Swapping side chains on a minibinder for a Rubinisphaera protein

A methionine stands out on a strand of this binding site, offering a flexible, greasy side chain along with a backbone that can take hydrogen bonds. It belongs to the target, a carboxypeptidase regulatory-like domain-containing protein from Rubinisphaera.

Target sequence: MACLATLLIAGCGSGDSGPDRYSVSGTVSRDGQPMSAGTIEFHSTTNVAGNAMAQIVDGKFSISSDMGPTAGSYQVRISSVTPQIAPSDPNEAMEAANEPPPKEEIAARFNSETELTAEVGPDKDNSFDFQVESSP

Starting binder, 80 residues: GIVALKGYSKGRPNVFFLNYADDPKSIKDLMRQVKKAYEKSAKNLEKYLKKQGYSEEETREILSTFNIAYNFYMQLLASQ

Folding the sequences together gives this model.
């Protein structure tokens, strides 16, 4: 969903316009065990601005409402790779971009070709439990 | 100020730059400025990718990678 650029909803601060966001939480197991570390990403095909992510720690994840996804349907990607802060110097940043990527340890059907989905909404628990498998 | 964010799309790294205008007075002020910088940069990136002939799917994937890296940074800031 495109955020309506002309729609401003004034809250207690003049910067809080935009669609409502919701908290999400849950668990992730990897190969039958709590996934020790990784990321969970909520991807919408219609509204990139509504996407959200959390780090997975000891099989659990949580996103507070102020950074959570907007209401809708999501493809869920689970990854052993986390975004990074790169050096702000352009030359060093380009060197970082040329480094070989870390190996994705999670099987493609939970990541690049994900079959996982989630429905997020105002009248839902927004609690999700996923089971994933390592790449062969 | 400038922050550079590295994200991954289909195993390929992408680096995104965010320019925010002022020295922040607080973490909340920094987060506000970074959000504004992200919104502007994401719109500019979308226009650039479409002008360069990227498909809608490729454009969405790159923008999604940027959004995820931005959200990572915002959560890092919020944890301070």
């Amino acid at each position: 969903m495109a955020c309506l650029a002309t729609l401003l909803i004034a809250g207690c601060g003049s910067g809080d316009s935009g669609p409502d966001r919701y908290s999400v939480s849950g668990t992730v197991s990897r190969d039958g065990q709590p996934m020790s570390a990784g990321t969970i990403e909520f991807h919408s095909t219609t509204n990139v601005a509504g996407n959200a992510m959390a780090q997975i720690v000891d099989g659990k994840f949580s996103i507070s409402s102020d950074m959570g996804p907007t209401a809708g349907s999501y493809q869920v990607r689970i990854s052993s790779v986390t975004p990074q802060i790169a050096p702000s110097d352009p030359n060093e940043a380009m060197e970082a971009a040329n480094e070989p990527p870390p190996k994705e340890e999670i099987a493609a059907r939970f990541n690049s070709e994900t079959e996982l989905t989630a429905e997020v909404g105002p009248d839902k628990d927004n609690s999700f439990d996923f089971q994933v498998e390592s790449s062969p | 100020g400038i922050v550079a964010l590295k994200g991954y799309s289909k195993g390929r790294p992408n680096v995104f730059f965010l320019n925010y205008a002022d020295d922040p007075k607080s973490i909340k002020d920094l987060m506000r400025q970074v959000k504004k910088a992200y919104e502007k940069s994401a719109k500019n990136l979308e226009k650039y990718l479409k002008k360069q002939g990227y498909s809608e799917e490729e454009t969405r994937e790159i923008l999604s990678t940027f959004n995820i890296a931005y959200n990572f940074y915002m959560q890092l800031l919020a944890s301070q």

The binder's second helix lies across that methionine, target Met53, while its first strand pairs with the backbone of target Gln84 and Ala86. However plausible, all structures and binding effects here are computed, not measured. Each round alters the current lead, the best design so far, and its swaps carry forward only if the variant fares better.

Problem 1. What happens to binding with p.Ala37Gly and p.Asn71Gln?

Solution. It likely goes up, and both swaps carry forward. Binder position 37, in the first helix, has no lasting target contact either way. On the second helix, Gln71 hydrogen-bonds to the backbone of target Asn51, as asparagine does. The contacts leave the gain unexplained.

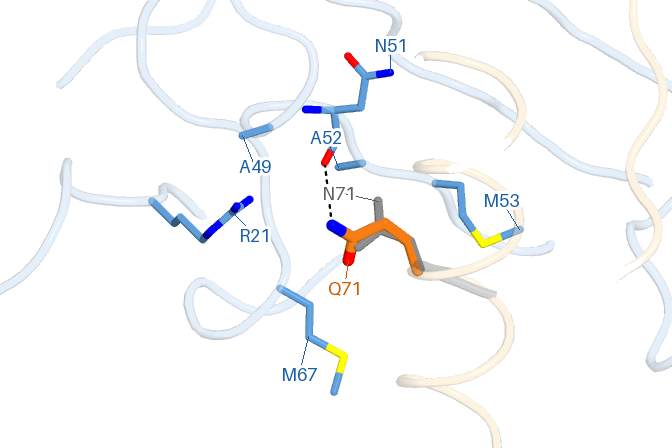
The p.Asn71Gln swap, old side chain gray and new orange, with target Asn51 and Met53 in blue. Here and below, any dashes link polar atoms that lie close in one sampled model; the discussion ignores those that don't recur across predictions.

Problem 2. How does the variant with p.Phe72Leu and p.Tyr73Phe fare against the current lead?

Solution. It is predicted to fare far worse. On the second helix, Leu72 still meets target Met53 and Pro83 but loses Thr82, while Phe73 stays against target Ile85. The missing ring at 72, the missing hydroxyl at 73, or both may be responsible.

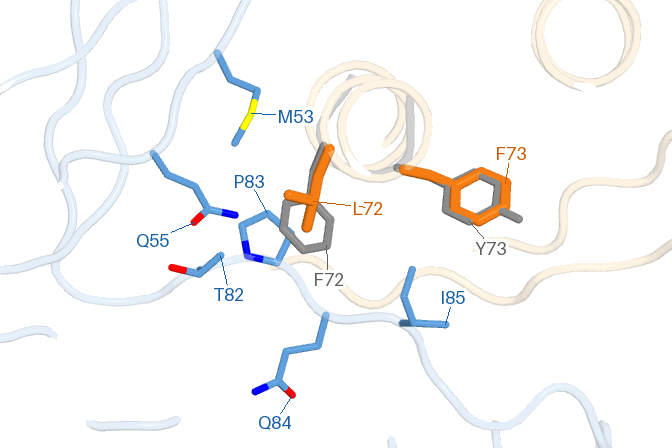
The p.Phe72Leu and p.Tyr73Phe swaps with target Met53, Thr82, Pro83 and Ile85.

Problem 3. Suppose you might order p.Tyr8Leu with p.Val15Thr. Does it bind better or worse?

Solution. Worse; predicted binding drops. On the first strand, Leu8 gains target Thr39, Thr82 and Pro83 but gives up Pro101, Pro102 and a hydrogen bond to Gln84. On the second strand, Thr15 lets go of target Ala97, perhaps because a hydroxyl suits that nonpolar spot poorly.

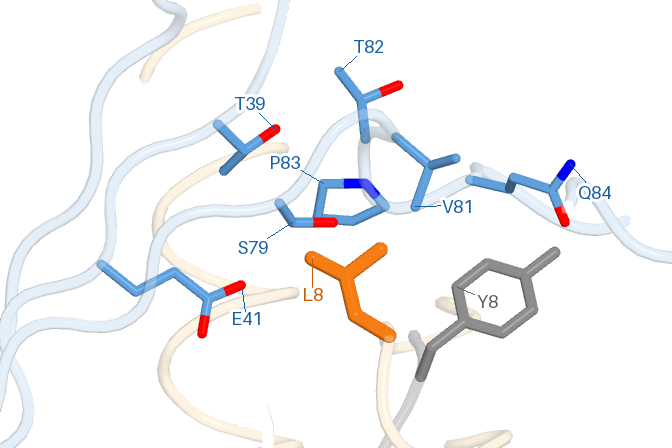
The p.Tyr8Leu swap with target Thr39, Val81, Pro83 and Gln84.

Problem 4. What happens to binding with p.Ile68Phe and p.Ala78Lys?

Solution. It likely goes down. Both second-helix positions gain contacts: Phe68 adds target Asn51, and Lys78 forms a salt bridge with target Asp66. However, binder Asn67 loses target Val48 and binder Phe72 loses target Thr82, so the added bulk may unsettle the helix.

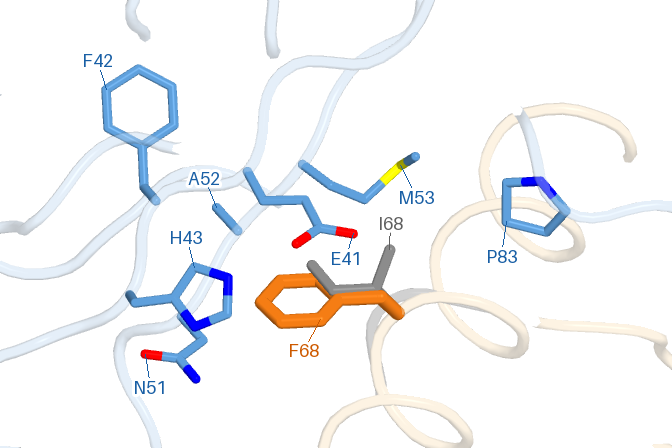
The p.Ile68Phe swap with target Glu41, His43, Asn51 and Met53.

Problem 5. How does the variant with p.Val15Ile and p.Arg60Tyr fare?

Solution. It is predicted to fare better, and both swaps are kept. Binder Ile15 still rests on target Ala97. On the second helix, where Arg60 only grazes the target, Tyr60 lies against target Thr46 and Val48 and hydrogen-bonds to the backbone of Ser44, Thr46, Asn47 and Val48. A hydroxyl-tipped ring seems well suited to this loop, though neither swap is tested alone.

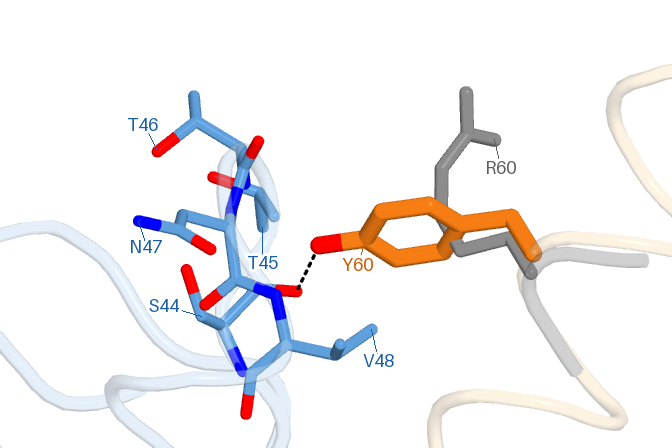
The p.Arg60Tyr swap with target Ser44 through Val48.

Problem 6. Would a binder ordered with p.Ser9Leu and p.Pro13Thr bind better or worse?

Solution. Worse; modelled binding drops. Before and after, binder strand position 9 has no stable contact and 13 only skims the target. Yet the binder shifts, losing its backbone pairing with target Gln84 and Ala86. The swaps may alter the shape of the binder's strands.

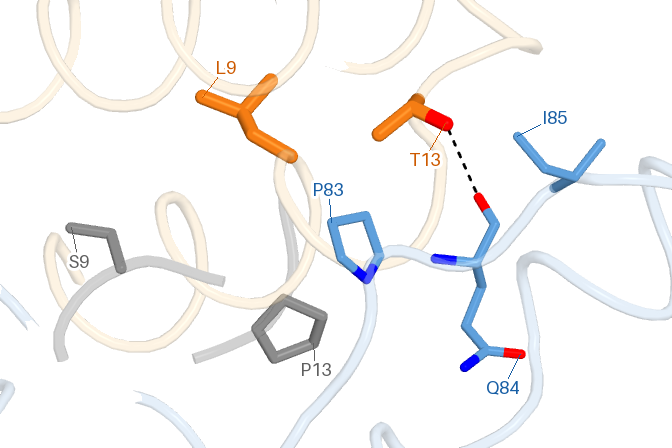
The p.Pro13Thr and p.Ser9Leu swaps with target Pro83 through Ile85, the old binder laid onto the new pose.

Problem 7. What happens to binding with p.Lys6Arg and p.Tyr60Glu?

Solution. It likely falls sharply. On the first strand, Arg6 preserves lysine's backbone pairing with target Gln84 and its salt bridge to Glu99. Binder Glu60 loses tyrosine's whole hold on the target loop, making it the likelier cause.

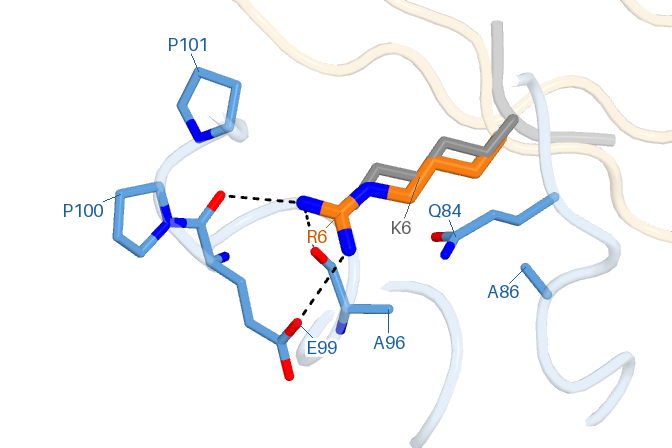
The p.Lys6Arg swap with target Gln84, Ala96 and Glu99.

Problem 8. How does the variant with p.Ile68Leu and p.Tyr73Val fare?

Solution. It is predicted to fare far worse. In the current lead, Ile68 nestles among target Glu41, His43, Asn51 and Met53, and Tyr73 covers target Ile85. The variant cannot be placed reliably, which suggests that hydrophobicity without the matching shape is insufficient.

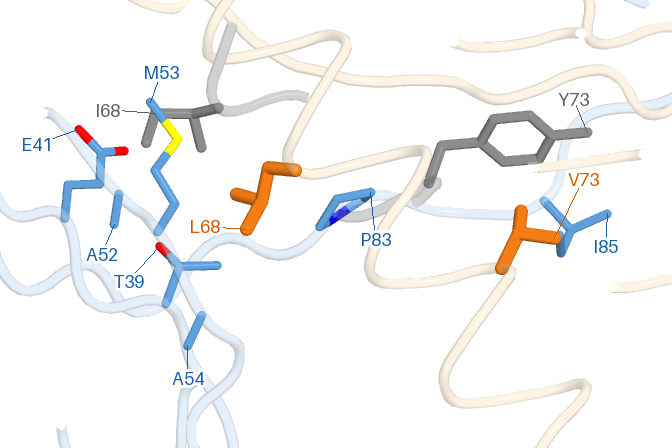
The p.Ile68Leu and p.Tyr73Val swaps with target Glu41, Met53 and Ile85.

Problem 9. You are considering p.Gln33Phe with p.Ala69Leu. Does it bind better or worse?

Solution. Better; predicted binding improves, and both swaps join the current lead. Binder position 33, in the first helix, makes no lasting contact with either side chain. On the second helix, Leu69 settles against target Pro83, which alanine hardly reaches. That nonpolar contact may explain the gain, though Phe33 could help indirectly.

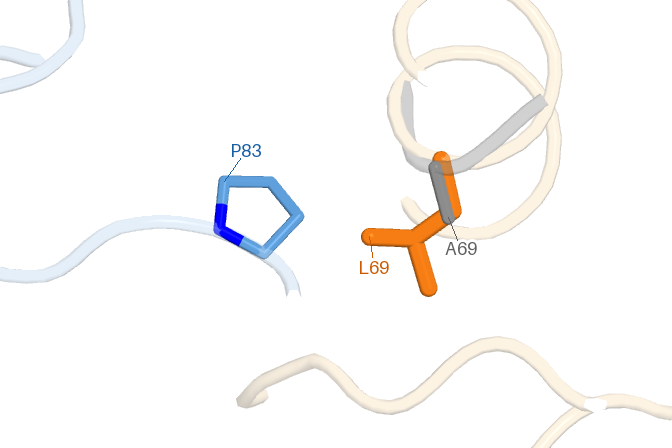
The p.Ala69Leu swap with target Pro83.

Problem 10. What happens to binding with p.Tyr8Asn and p.Phe72Arg?

Solution. It likely drops steeply, and no dependable binding position emerges. Binder Tyr8 has no consistent contact in the current lead, whereas Phe72 presses on target Met53, Pro83 and Gln84. A charge in that largely nonpolar patch is probably costly.

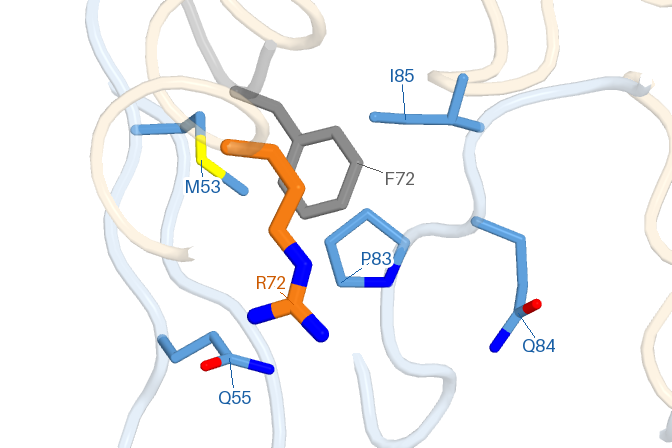
The p.Phe72Arg swap with target Met53, Pro83 and Gln84.

Problem 11. How does the variant with p.Tyr60His and p.Ser64Thr fare?

Solution. It is expected to fare far worse. Binder His60 still meets target Val48 but, perhaps being too short, loses tyrosine's bonds to the loop backbone. A helical turn away, Thr64 loses serine's hydrogen bonds to target His43 and Asn51, possibly because its methyl group crowds them.

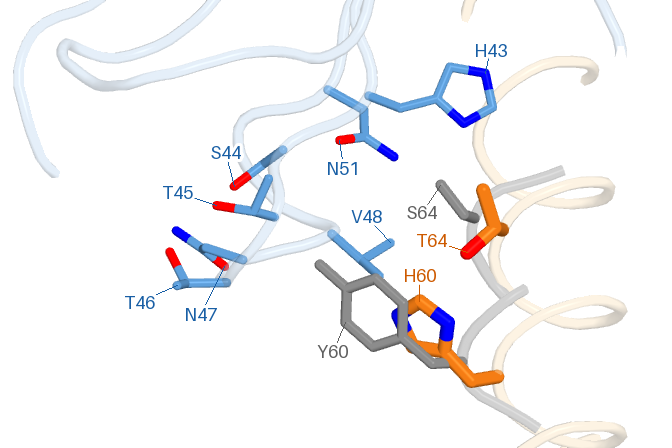
The p.Tyr60His and p.Ser64Thr swaps with target His43 through Val48 and Asn51.

Problem 12. Would a binder ordered with p.Tyr38Glu and p.Leu63Arg bind better or worse?

Solution. Much worse; predicted binding plunges. Binder Tyr38 and Leu63, one on each helix, only brush target Val48. The variant docks differently, with Glu38 disengaged and Arg63 near target Arg21. Repulsion between the arginines, or disturbed packing within the binder, could contribute.

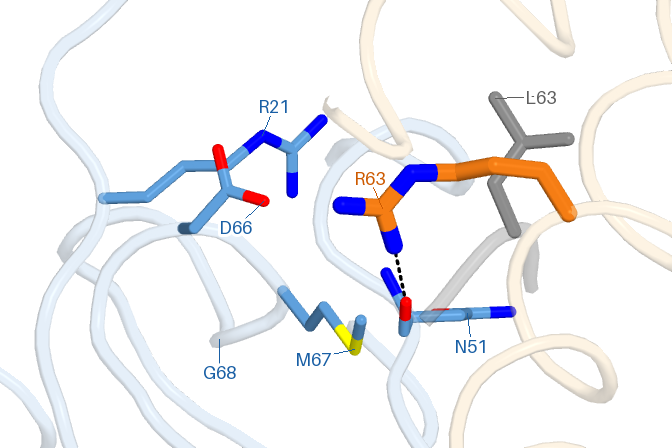
The p.Leu63Arg swap with target Arg21, Asn51 and Asp66, the old binder laid onto the new pose.

Problem 13. What happens to binding with p.Tyr60Arg and p.Leu69Asn?

Solution. It likely goes far down. The binder shifts, with Arg60 merely grazing target Thr45 and Asn69 scarcely reaching target Pro83. Losing tyrosine's hydrogen bonds and losing leucine's nonpolar fit may both matter.

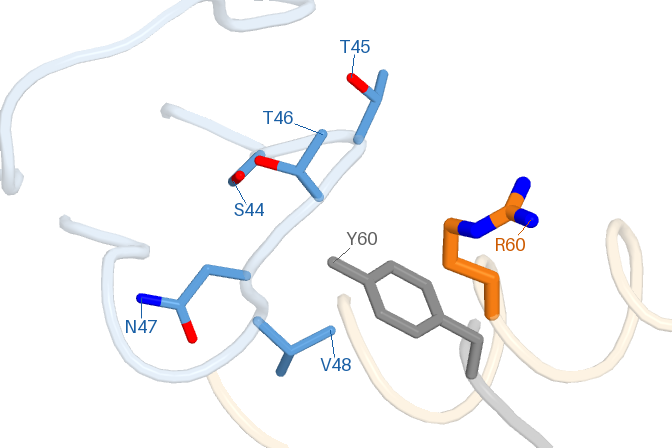
The p.Tyr60Arg swap with target Ser44 through Val48.

Problem 14. How does the variant with p.Glu61Gly and p.Gln75Leu fare?

Solution. It is predicted to fare far worse, with no trustworthy placement. On the current lead's second helix, Glu61 forms a salt bridge with target Arg77, and Gln75 hydrogen-bonds to the backbone of target Met53. Neither replacement can do the same, and glycine may also loosen the helix.

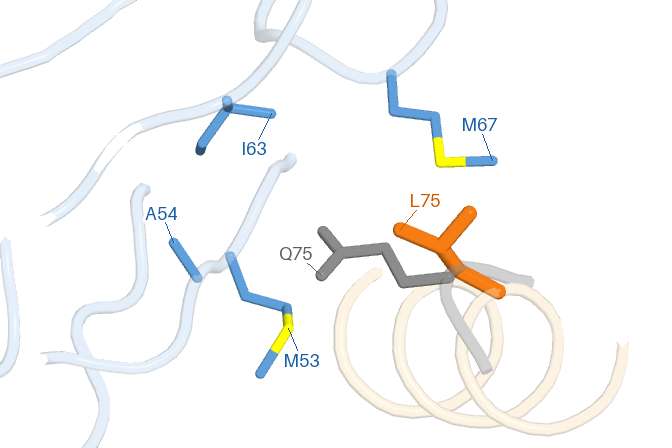
The p.Gln75Leu swap with target Met53 and Met67, the variant laid onto the earlier design's pose.

Problem 15. You are considering p.Asn67Leu with p.Met74His. Does it bind better or worse?

Solution. Much worse in the prediction, which leaves the docking uncertain. On the second helix, Asn67 hydrogen-bonds to the backbone of target Val48, while Met74 only skims target Met67. Leucine's side chain cannot supply that bond, a plausible reason for the loss.

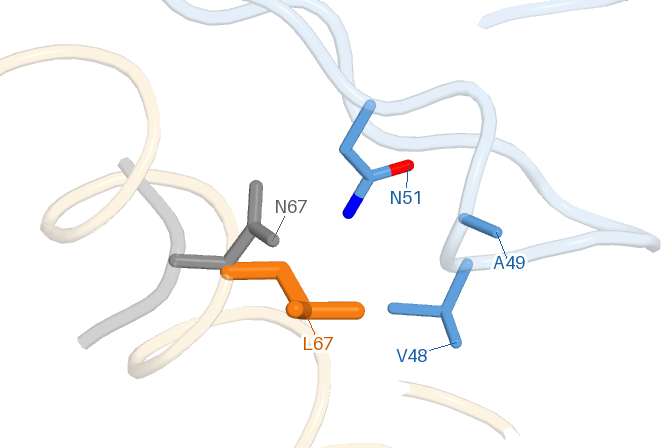
The p.Asn67Leu swap with target Val48, Ala49 and Asn51.

Problem 16. What happens to binding with p.Lys6Arg and p.Ile68Leu?

Solution. It likely falls a long way. Binder Arg6 retains the salt bridge to target Glu99. Binder Leu68 trades target Asn51 and Met53 for Ala52, and binder Ser64 loses its hydrogen bonds to target His43 and Asn51. Moving the side chain's branch point may spoil a close fit.

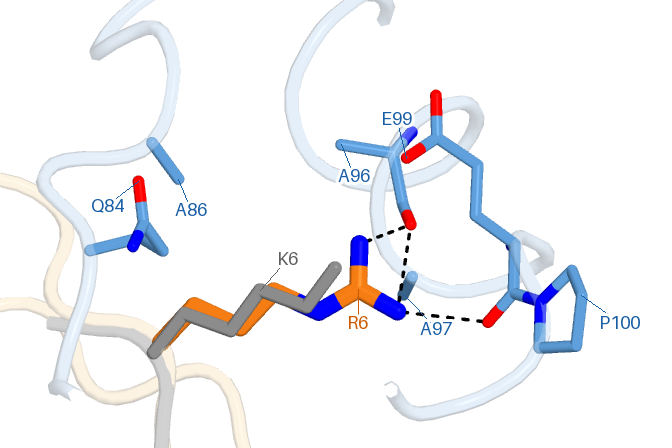
The p.Lys6Arg swap with target Gln84, Ala96, Ala97 and Glu99.

Problem 17. How does the variant with p.Lys10Tyr and p.Tyr38Ser fare?

Solution. It is predicted to fare far worse and finds no convincing position. Binder Lys10, in a loop, lightly touches target Ser112 and Glu113, as binder Tyr38 does target Val48. Such faint contacts explain little; Tyr38 may instead support the binder's fold.

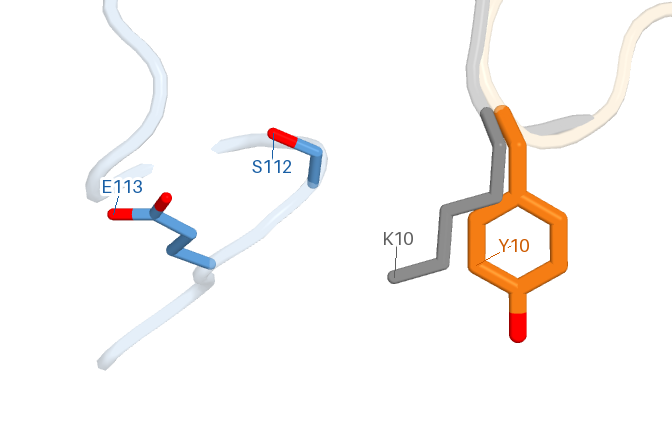
The p.Lys10Tyr swap with target Ser112 and Glu113.

Problem 18. Would a binder ordered with p.Lys6Arg and p.Thr65Lys bind better or worse?

Solution. Neither; predicted binding is about the same, so the current lead stands. Binder Arg6 keeps its pairing with target Gln84 and exchanges the Glu99 salt bridge for a bond to that residue's backbone. On the second helix, Lys65 gives up only a faint touch on target His43. Arg6 thus seems tolerated, which points to its partner swaps as the trouble in rounds 7 and 16.

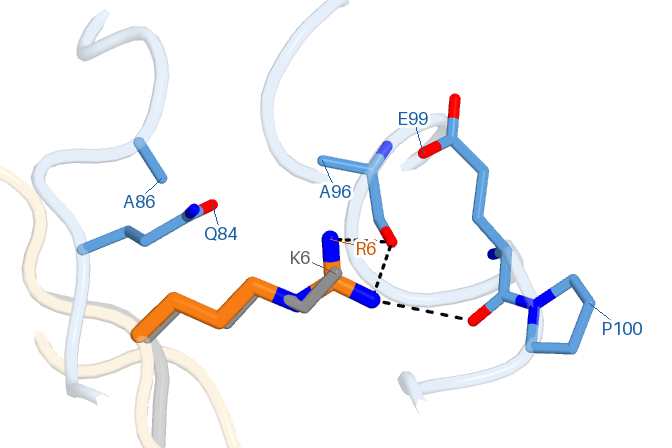
The p.Lys6Arg swap with target Gln84, Ala86, Ala96 and Glu99.

The best design overall comes from round 9 and is predicted to bind far better than the start, with a confidently modelled interface. It carries p.Val15Ile, p.Gln33Phe, p.Ala37Gly, p.Arg60Tyr, p.Ala69Leu and p.Asn71Gln.

Final sequence: GIVALKGYSKGRPNIFFLNYADDPKSIKDLMRFVKKGYEKSAKNLEKYLKKQGYSEEETYEILSTFNILYQFYMQLLASQ

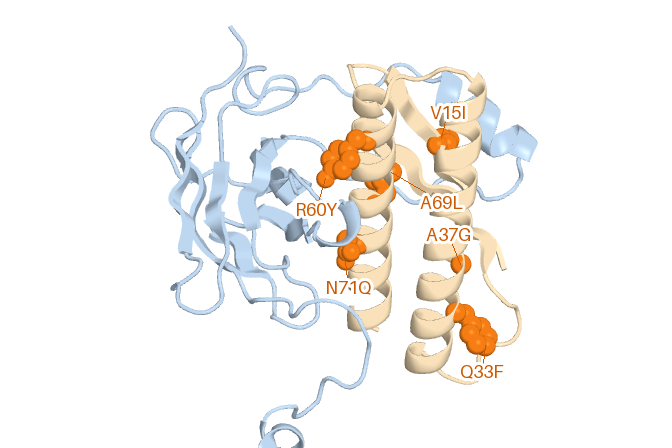
The whole final complex, target pale blue and binder pale orange, with side chains that differ from the start as orange spheres.

Because the swaps come in pairs, each position's preference is an inference. Along the binder's second helix, the predictions favor tyrosine at 60 for the target backbone from Ser44 to Val48, with a small serine at 64 for target His43 and Asn51. They favor keeping the polar partners too: binder Glu61 for target Arg77, and binder Asn67 and Gln75 for the backbones of target Val48 and Met53. Nonpolar packing comes from binder Ile68, Leu69, Phe72 and Tyr73, spread over target Met53, Pro83 and Ile85.

On the binder's strands, the favored arrangement pairs the backbone at 4 and 6 with target Ala86 and Gln84, offers lysine or arginine at 6 to target Glu99, and sets hydrophobic residues at 15 and 17 against the target's alanine-rich helix. The predictions argue against charge or a shorter ring at binder position 60, extra bulk at 64, a different shape at 68, polarity at 69, and removing the rings at 38 or 72. Even swaps that look conservative deserve caution where the binder's helix fits this target closely.